# Reading an antibody interface on a PilZ domain protein

The target is a PilZ domain-containing protein from a Gammaproteobacteria bacterium, possibly just one domain of it. The binder is an antibody Fv, numbered sequentially along each chain. Every structure here is computed, and every change in binding is a model's prediction rather than a measurement.

Target sequence: MQMSATENSTQEMRGHSRVEVSEVIRVINRQTGMELGRLVNISDEGFMLLGSQPVSEDNILQLSLEFESGENNTSPIQIGVESLWCHSSNDQTQYWSGFYIIDISDEDLERVRHLTG

Starting design: VH: EVQLVESGGDLVKPGGSLKLSCAASGFTFSSSEMSWVRQTPDKRLEWVATITSRGGSTYYPDTVKGRFTISRDNAKNTLYLQMSSLKSEDTAMYYCTRNEGEPFSPAYPFDYWGQGTSVTVSS VL: NIMMTQSPSSLAVSAGEKVTMNCKSSQSLGYSPLAYYFVAWYQQKPGQSPKLLIYWADIRASGVPDRFTGSGSGTDFTLTISSVQTEDLAVYYCHQYFNDYDRTFGGGTKLEIK

A model of the two together, with the target as the first chain:
């Protein structure tokens, strides 16, 4: 049986749904207040962001996913993460980074699953 | 060292069936998405099937959907392609490929290819 | 289906020369505001299976020499070999992997060394 990736939302890290995030979501470091970038892709196990500055690998961070588009009732999603990798564009003006989610409330985890849906 | 070794290619008649195997070693097979890609006699490449690391999802182009089934046995580190209702246009070299890249990337290229196994569908 | 059109179909150059080959897709291969594109380039030397050179349009795969450079955005992508070596004799394929149901290749560019 052939199924779309979204129908089979599993716990497989590499086999997770390839879902395009349709909203502008900013990623803020809660400890410093600095914006790391904007969300590119997300699953219940981890995510990728695009920013203007490099992210050091192998760090534990406390982040906030903040909805930019004027959604009045949308509270930030709060997560603890581990930074995994960072790649730069050739001119070093853009950086992509990947993160493993290590701490999230059950409520916010369900919100993440709806974003991939 | 990553190795992918395909087998099971043969000469078959149209309408026939064939099952290809790919033995994998040198990496954690159960953590990798896997694919089959074929190269026709005119040297064009065509993706034919992908399976997620634990077999939860499978994907096919319309050209083979309903006729080909990709599967895997993670205990044996083996990938399979069951082909049925074979047509002359299925004649190709069939490559087993691994799909790997950065964790949580939304998509992965074919980062490693086996040597291929040859399938000929001819009257 | 997303079509990938490669040009030229073949070319011949002398060792040490710069080579540029192109790949055009029938639609954009990335997320709307982002610069990463789901394009790969493969090298297939005579008698061998394809080998990954470039992914995300411009990231070199491990072990790929610096003379290979991927570039491009939107629908237009380029593979450049800055100083061709004799071992670069191959057919080069572009490939899009934008979604799970449609993964297509260009027709290839055959590179010959004079």
């Amino acid at each position: 049986m052939q199924m779309s990736a979204t129908e089979n939302s599993t716990q497989e890290m590499r086999g997770h749904s390839r879902v395009e995030v349709s909203e502008v979501i900013r990623v803020i470091n809660r400890q410093t207040g600095m914006e790391l970038g904007r969300l590119v892709n997300i699953s219940d196990e981890g995510f990728m962001l695009l920013g203007s500055q490099p992210v050091s690998e192998d760090n534990i961070l406390q982040l906030s996913l903040e909805f930019e588009s004027g959604e009045n009732n949308t509270s930030p999603i709060q997560i603890g993460v581990e930074s995994l990798w960072c790649h730069s564009s050739n001119d070093q003006t853009q950086y992509w980074s990947g993160f493993y989610i290590i701490d999230i409330s059950d409520e916010d985890l369900e919100r993440v699953r709806h974003l991939t849906g | 060292e990553v190795q992918l070794v395909e087998s099971g290619g043969d000469l078959v008649k149209p309408g026939g069936s064939l099952k290809l195997s790919c033995a994998a070693s040198g990496f954690t097979f159960s953590s990798s998405e896997m694919s089959w890609v074929r190269q026709t006699p005119d040297k064009r490449l065509e993706w034919v099937a992908t399976i997620t690391s634990r077999g939860g999802s499978t994907y096919y182009p319309d050209t083979v959907k309903g006729r080909f089934t990709i599967s895997r046995d993670n205990a044996k580190n083996t990938l399979y392609l069951q082909m049925s209702s074979l047509k002359s246009e299925d004649t190709a070299m069939y490559y087993c490929t691994r799909n790997e890249g950065e964790p949580f990337s939304p998509a992965y290229p074919f980062d490693y290819w086996g040597q291929g196994t040859s399938v000929t569908v001819s009257s | 289906n997303i079509m990938m059109t490669q040009s030229p179909s073949s070319l011949a150059v002398s060792a040490g020369e710069k080579v540029t080959m192109n790949c055009k897709s029938s639609q954009s291969l990335g997320y709307s505001p982002l610069a990463y594109y789901f394009v790969a380039w493969y090298q297939q030397k005579p008698g061998q299976s394809p080998k990954l050179l470039i992914y995300w349009a411009d990231i070199r795969a491990s072990g790929v020499p610096d003379r290979f450079t991927g570039s491009g955005s939107g629908t237009d992508f380029t593979l450049t070999i800055s100083s061709v070596q004799t071992e670069d004799l191959a057919v080069y394929y572009c490939h899009q992997y934008f979604n799970d149901y449609d993964r297509t290749f260009g027709g290839g560019t055959k590179l010959e060394i004079k």

The starting design lays CDR-H3 across the target's strands. Heavy-chain F104 nestles among target M13, E45, G46, F47, L84, F99 and Y100, while heavy-chain E102 and P103 lie against target W85. CDR-H2 hydrogen-bonds to target E12. Light-chain L34 rests on target V40, light-chain W56 meets target M48 and W85, and light-chain D100 forms a salt bridge with target R18.

Each mutant is built from, and compared with, the best design so far, called the parent.

## Mutant 1

Problem: Swapping heavy-chain F to K at position 104 and S to G at position 105, both in CDR-H3, makes a better binder. Agree or disagree?

Solution: Disagree; it is predicted to bind far worse. Heavy-chain F104 sits among largely hydrophobic target residues, while S105 only grazes the target. The mutant cannot be placed reliably. Burying a charge is a plausible cause, though glycine may also loosen the loop.

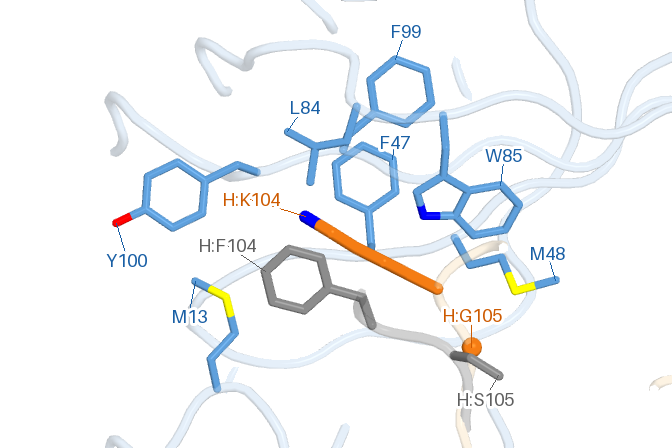
Heavy-chain F104K and S105G are overlaid on the parent's pose near target F47, L84 and Y100, with old side chains gray, new ones orange and target residues blue. Each close-up shows one of several predicted models, with close polar atoms joined by dashes; the text follows the consensus of the predictions, so the two can differ.

## Mutant 2

Problem: Is swapping light-chain Y to R at position 36 (CDR-L1) and R to K at position 60 (CDR-L2) a gain, a loss or neutral?

Solution: A predicted gain, making this the new parent. Light-chain Y36 has no consistent contact, whereas arginine hydrogen-bonds to target Q94 and lies against W96. Nearby, light-chain Y31 and L34 gain hydrogen bonds with target V40 and W96, respectively. Position 60 makes no lasting contact either way, so the arginine, with its long stem and polar tip, is the likelier contributor.

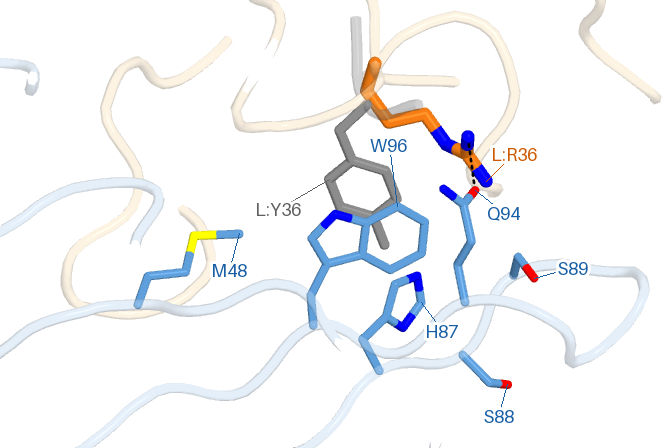
Light-chain Y36R is shown with target S89, Q94 and W96.

## Mutant 3

Problem: What would you expect from heavy-chain G to D at position 56 (CDR-H2) with light-chain F to I at position 98 (CDR-L3)?

Solution: Expect roughly unchanged binding, so the parent stays. Heavy-chain position 56 gives up only a faint touch on target E12. Light-chain position 98 loses its backbone hydrogen bond to target R18, and the binder shifts, breaking the bond from light-chain R36 to target Q94. The contacts do not explain why these losses cost so little.

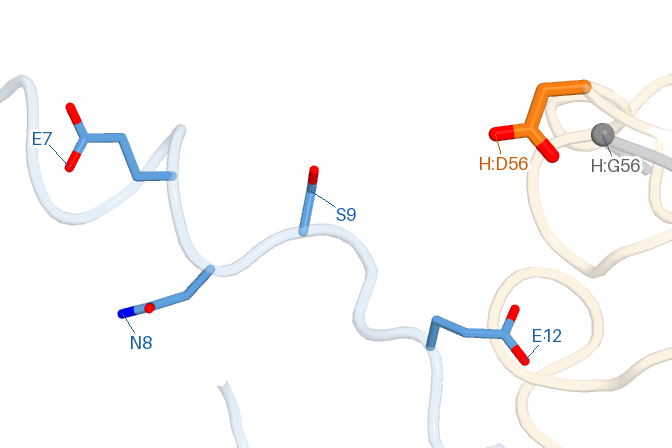
Heavy-chain G56D is shown with target E7, N8, S9 and E12.

## Mutant 4

Problem: Evaluate heavy-chain P to K at position 103 and Y to L at position 108, both in CDR-H3: better, worse or equivalent?

Solution: A worse binder, by prediction. Lysine keeps the backbone hydrogen bond to target W85 but trades proline's packing there for target L84. Leucine loses tyrosine's contact with target R14, and the binder moves. Losing either the stiff proline or the broad aromatic ring could be responsible.

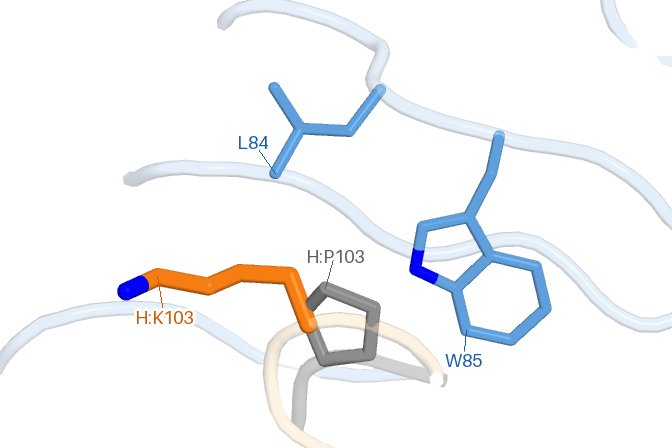
Heavy-chain P103K is shown with target L84 and W85.

## Mutant 5

Problem: How does binding shift, if at all, with heavy-chain E to Q at position 33 (CDR-H1) and light-chain R to T at position 36?

Solution: It shifts downward in the model. Neutral glutamine replaces a salt bridge to target R14 with a hydrogen bond to its backbone. Threonine, much shorter than arginine, loses target Q94 and only brushes W96. Both swaps remove a polar link, so either may contribute.

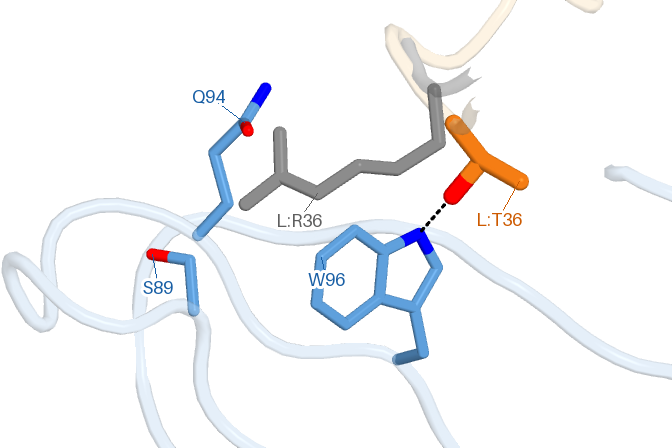
Light-chain R36T is shown with target S89, Q94 and W96.

## Mutant 6

Problem: How would heavy-chain F to V at position 104, with light-chain Y to H at framework position 55, change the interaction?

Solution: It is predicted to weaken it greatly. Valine still meets target G46, L84 and Y100 but loses E45, F47 and F99, and its backbone bond moves from target N41 to R18. Light-chain position 55 loses only a glancing contact with target H87. This suggests that the pocket needs size as well as hydrophobicity.

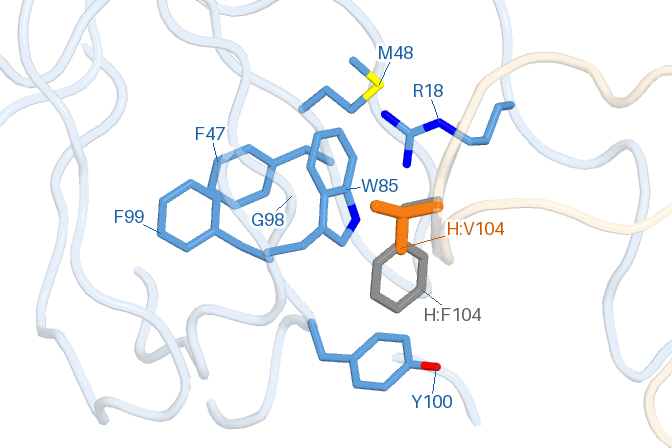
Heavy-chain F104V is shown with target R18, F47, F99 and Y100.

## Mutant 7

Problem: Heavy-chain T to Y at position 52 (CDR-H2) with light-chain Y to R at position 31 (CDR-L1) improves on the parent. Agree or disagree?

Solution: Disagree; predicted binding is worse. Heavy-chain position 52 touches target E12 either way. Light-chain Y31 lies against target R18 and hydrogen-bonds to the backbone of V19 and V40. Arginine exchanges all that for a salt bridge with target E20, and the binder shifts. The new charge pair apparently cannot repay what is lost.

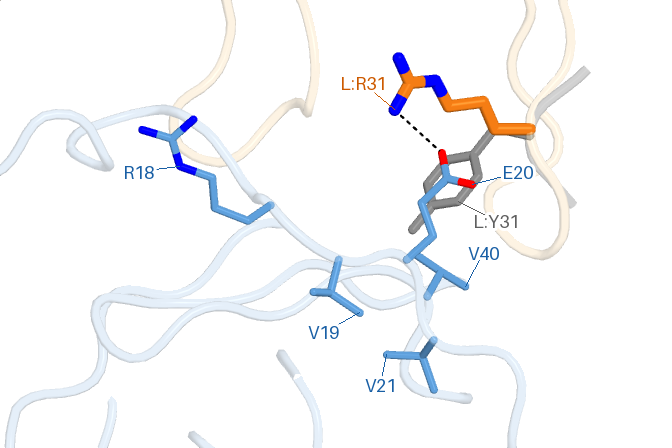
Light-chain Y31R is shown with target R18, V19, E20 and V40.

## Mutant 8

Problem: Label heavy-chain F to R at position 104 with light-chain D to E at position 58 (CDR-L2): gain, loss or neutral?

Solution: A large predicted loss. The model finds no convincing placement, so new contacts cannot be read. Light-chain D58 only skims target N90 and keeps its charge, which casts suspicion on heavy-chain position 104. Arginine has bulk, but its charge probably suits the pocket poorly.

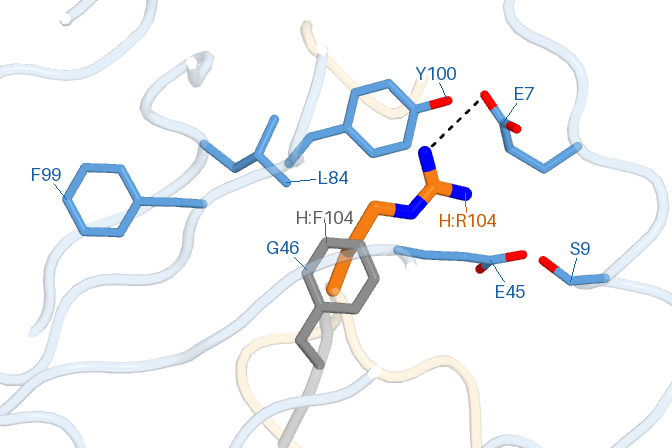
Heavy-chain F104R is shown with target E45, L84, F99 and Y100.

## Mutant 9

Problem: What would you expect from heavy-chain G to Q at position 56 with light-chain S to M at position 32 (CDR-L1)?

Solution: Expect weaker binding, most likely. Neither new side chain engages the target, yet the binder moves, parting light-chain R36 from target Q94 and light-chain I59 from target H87. An indirect effect on loop shape is possible, but the contacts give no clear cause.

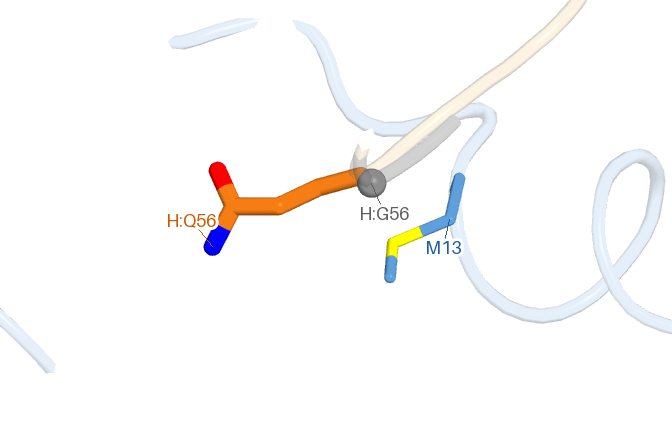
Heavy-chain G56Q is shown near target M13, with the parent overlaid on the mutant's pose.

## Mutant 10

Problem: Evaluate light-chain A to L at position 35 and F to L at position 38, both in CDR-L1: better, worse or equivalent?

Solution: Equivalent, as modelled, so neither swap is kept. Leucine at position 35 settles against target L50, which alanine hardly reaches. Leucine at position 38 gives up most of phenylalanine's contact with target R18. The two effects may cancel, or both may be minor.

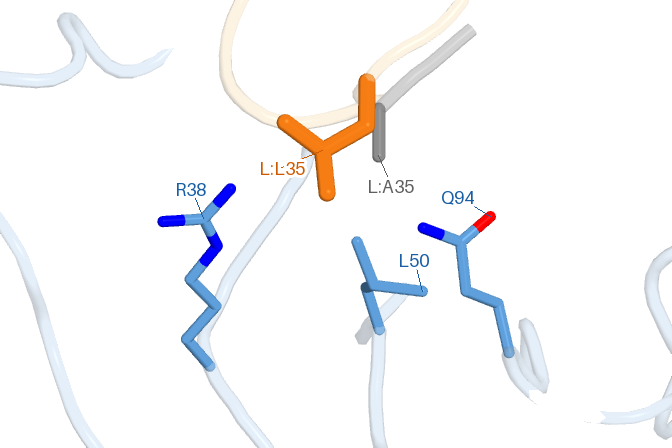
Light-chain A35L is shown with target R38, L50 and Q94.

## Mutant 11

Problem: Which way does binding shift with heavy-chain E to Y at position 102 and F to V at position 104?

Solution: The prediction shifts sharply downward. In the parent, heavy-chain E102 rests against target W85 and F104 fills the pocket. The mutant has no dependable pose. An aromatic ring nearby does not appear to substitute for the one removed.

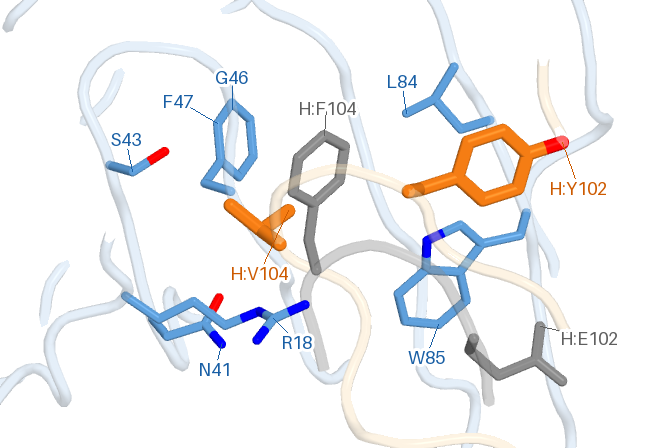
Heavy-chain E102Y and F104V are shown with target N41, F47, L84 and W85.

## Mutant 12

Problem: How would light-chain F to S at position 38 and I to E at position 59 (CDR-L2) change the interaction?

Solution: It would weaken it, the model predicts. Serine loses phenylalanine's contact with target R18. Glutamate leaves target H87 and only grazes S88 and N90, while CDR-H3 resettles. Both swaps replace hydrophobic packing with a polar group that finds no firm partner, a plausible reason for the decline.

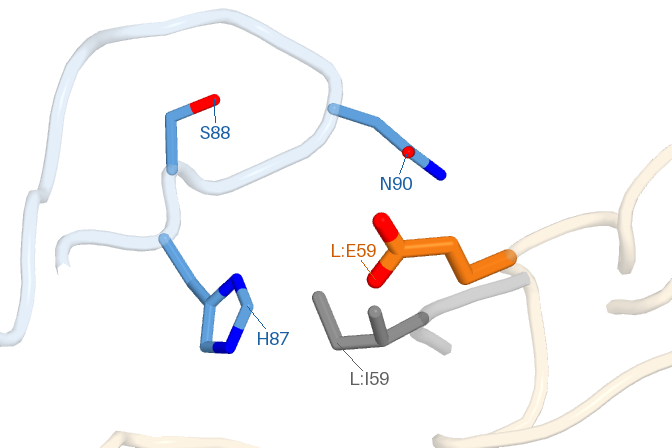
Light-chain I59E is shown with target H87, S88 and N90.

## Mutant 13

Problem: Heavy-chain R to W at position 54 (CDR-H2) with light-chain R to F at position 36 makes a better binder. Agree or disagree?

Solution: Disagree; it is predicted to bind worse. Tryptophan loses a marginal contact with target E12. Phenylalanine nestles against target V40, M48 and W96 but cannot hydrogen-bond to Q94, and light-chain Y31 and P33 lose contacts with target V40. Together with tyrosine and threonine, this suggests that position 36 benefits from reach and a charged tip more than from a ring.

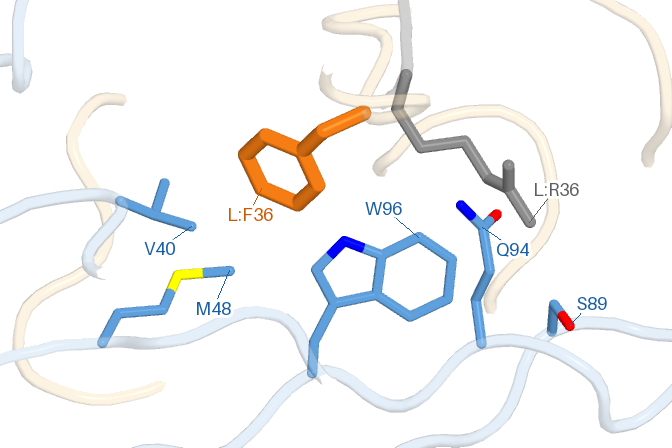
Light-chain R36F is shown with target V40, M48, Q94 and W96.

## Mutant 14

Problem: Is heavy-chain S to A at position 57 (CDR-H2) with light-chain I to T at position 59 a gain, a loss or neutral?

Solution: A large loss in predicted binding. Heavy-chain position 57 has no regular contact either way, and threonine retains little of isoleucine's contact with target H87. The binder shifts, pulling heavy-chain P106 from target R18 and N41. Such modest swaps do not readily explain so steep a fall.

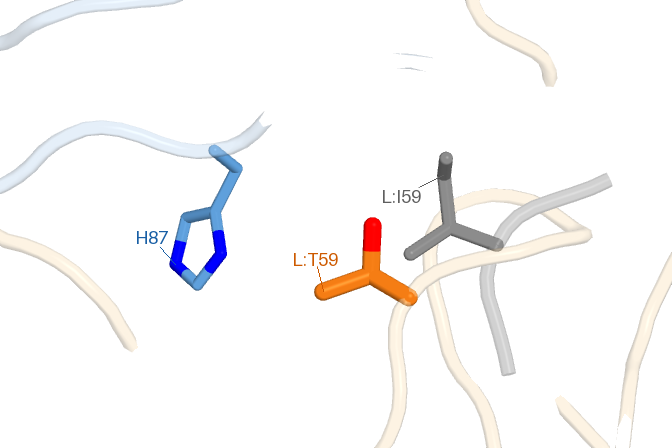
Light-chain I59T is shown with target H87.

## Mutant 15

Problem: What would you expect from heavy-chain Y to K at position 108 with light-chain A to P at position 35?

Solution: Expect much weaker binding. Lysine loses tyrosine's contact with target R14, a like charge. Proline only brushes target Q94 and may distort CDR-L1. As the binder moves, heavy-chain F104 loses target F47, and light-chain Y31 loses its bond to target V40. Either swap could drive this.

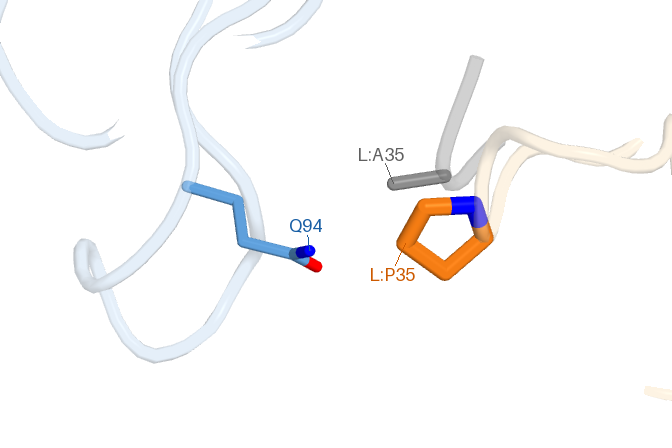
Light-chain A35P is shown near target Q94, with the parent overlaid on the mutant's pose.

## Mutant 16

Problem: Evaluate heavy-chain T to V at position 52 and P to I at position 106 (CDR-H3): better, worse or equivalent?

Solution: A better binder by prediction, and the new parent. Valine loosens the contact with target E12. Isoleucine keeps proline's contact with target R18 and exchanges N41 for M48, which light-chain L34 relinquishes. A branched hydrophobic side chain against methionine plausibly helps, although the swaps are not tested separately.

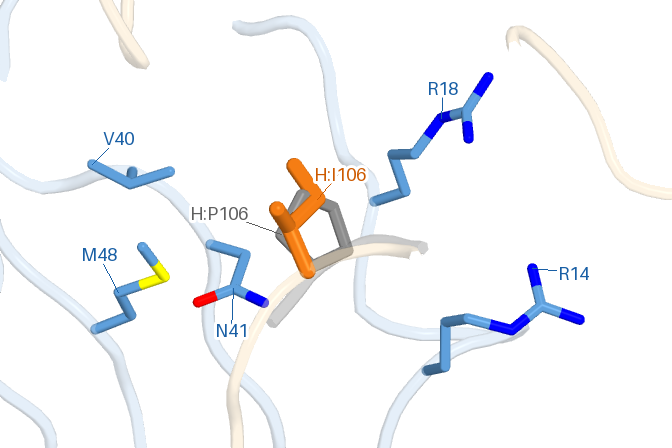
Heavy-chain P106I is shown with target R18, N41 and M48.

## Mutant 17

Problem: How does binding shift, if at all, with heavy-chain R to I at position 54 and light-chain L to R at position 34 (CDR-L1)?

Solution: It shifts far downward in the model, leaving the parent in place. Heavy-chain R54 only skims target Q11 and E12, whereas light-chain L34 lies against target V40 and W96 and makes a backbone hydrogen bond to W96. No reliable pose emerges. A charge on this hydrophobic patch is the likelier cause.

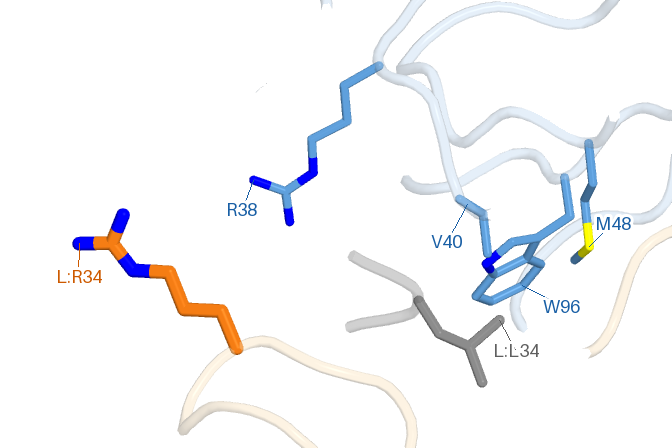
Light-chain L34R is overlaid on the parent's pose near target R38, V40, M48 and W96.

## What this target wants

The best design is mutant 16, carrying light-chain Y36R and R60K with heavy-chain T52V and P106I. It is predicted to bind far better than the start, with moderate confidence in its interface.

Final design: VH: EVQLVESGGDLVKPGGSLKLSCAASGFTFSSSEMSWVRQTPDKRLEWVATIVSRGGSTYYPDTVKGRFTISRDNAKNTLYLQMSSLKSEDTAMYYCTRNEGEPFSIAYPFDYWGQGTSVTVSS VL: NIMMTQSPSSLAVSAGEKVTMNCKSSQSLGYSPLARYFVAWYQQKPGQSPKLLIYWADIKASGVPDRFTGSGSGTDFTLTISSVQTEDLAVYYCHQYFNDYDRTFGGGTKLEIK

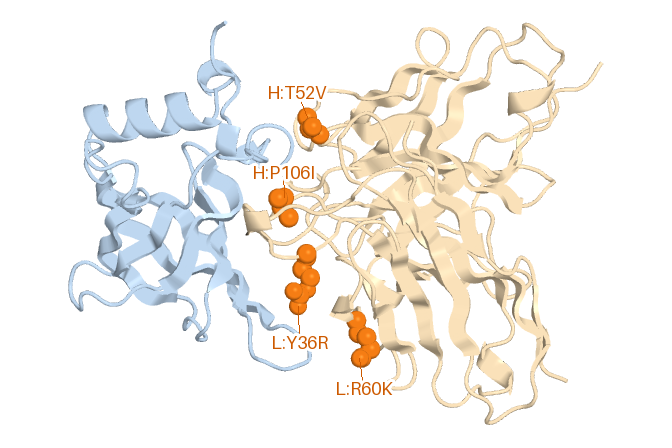
The final complex shows the target in pale blue, the binder in pale orange and side chains that differ from the start as orange spheres.

The predictions favor an interface carried by CDR-H3 and CDR-L1, though paired swaps make each position's role an inference. Heavy-chain position 104 wants a large aromatic side chain among target F47, L84, F99 and Y100; every mutant replacing it fares far worse. Beside it, heavy-chain E102 and P103 hold target W85, and hydrophobic I106 reaches target M48.

On the light chain, the predictions favor leucine at position 34 against target V40 and W96, arginine at 36 reaching target Q94, and tyrosine at 31 bonding to the target's backbone. Light-chain position 59, which ends up against target W96, appears to prefer a hydrophobic side chain.

They argue against charging the hydrophobic sites, shrinking heavy-chain F104 and giving up heavy-chain Y108. Nor is a new contact enough by itself: an added salt bridge or aromatic contact can accompany weaker predicted binding when established hydrogen bonds are lost.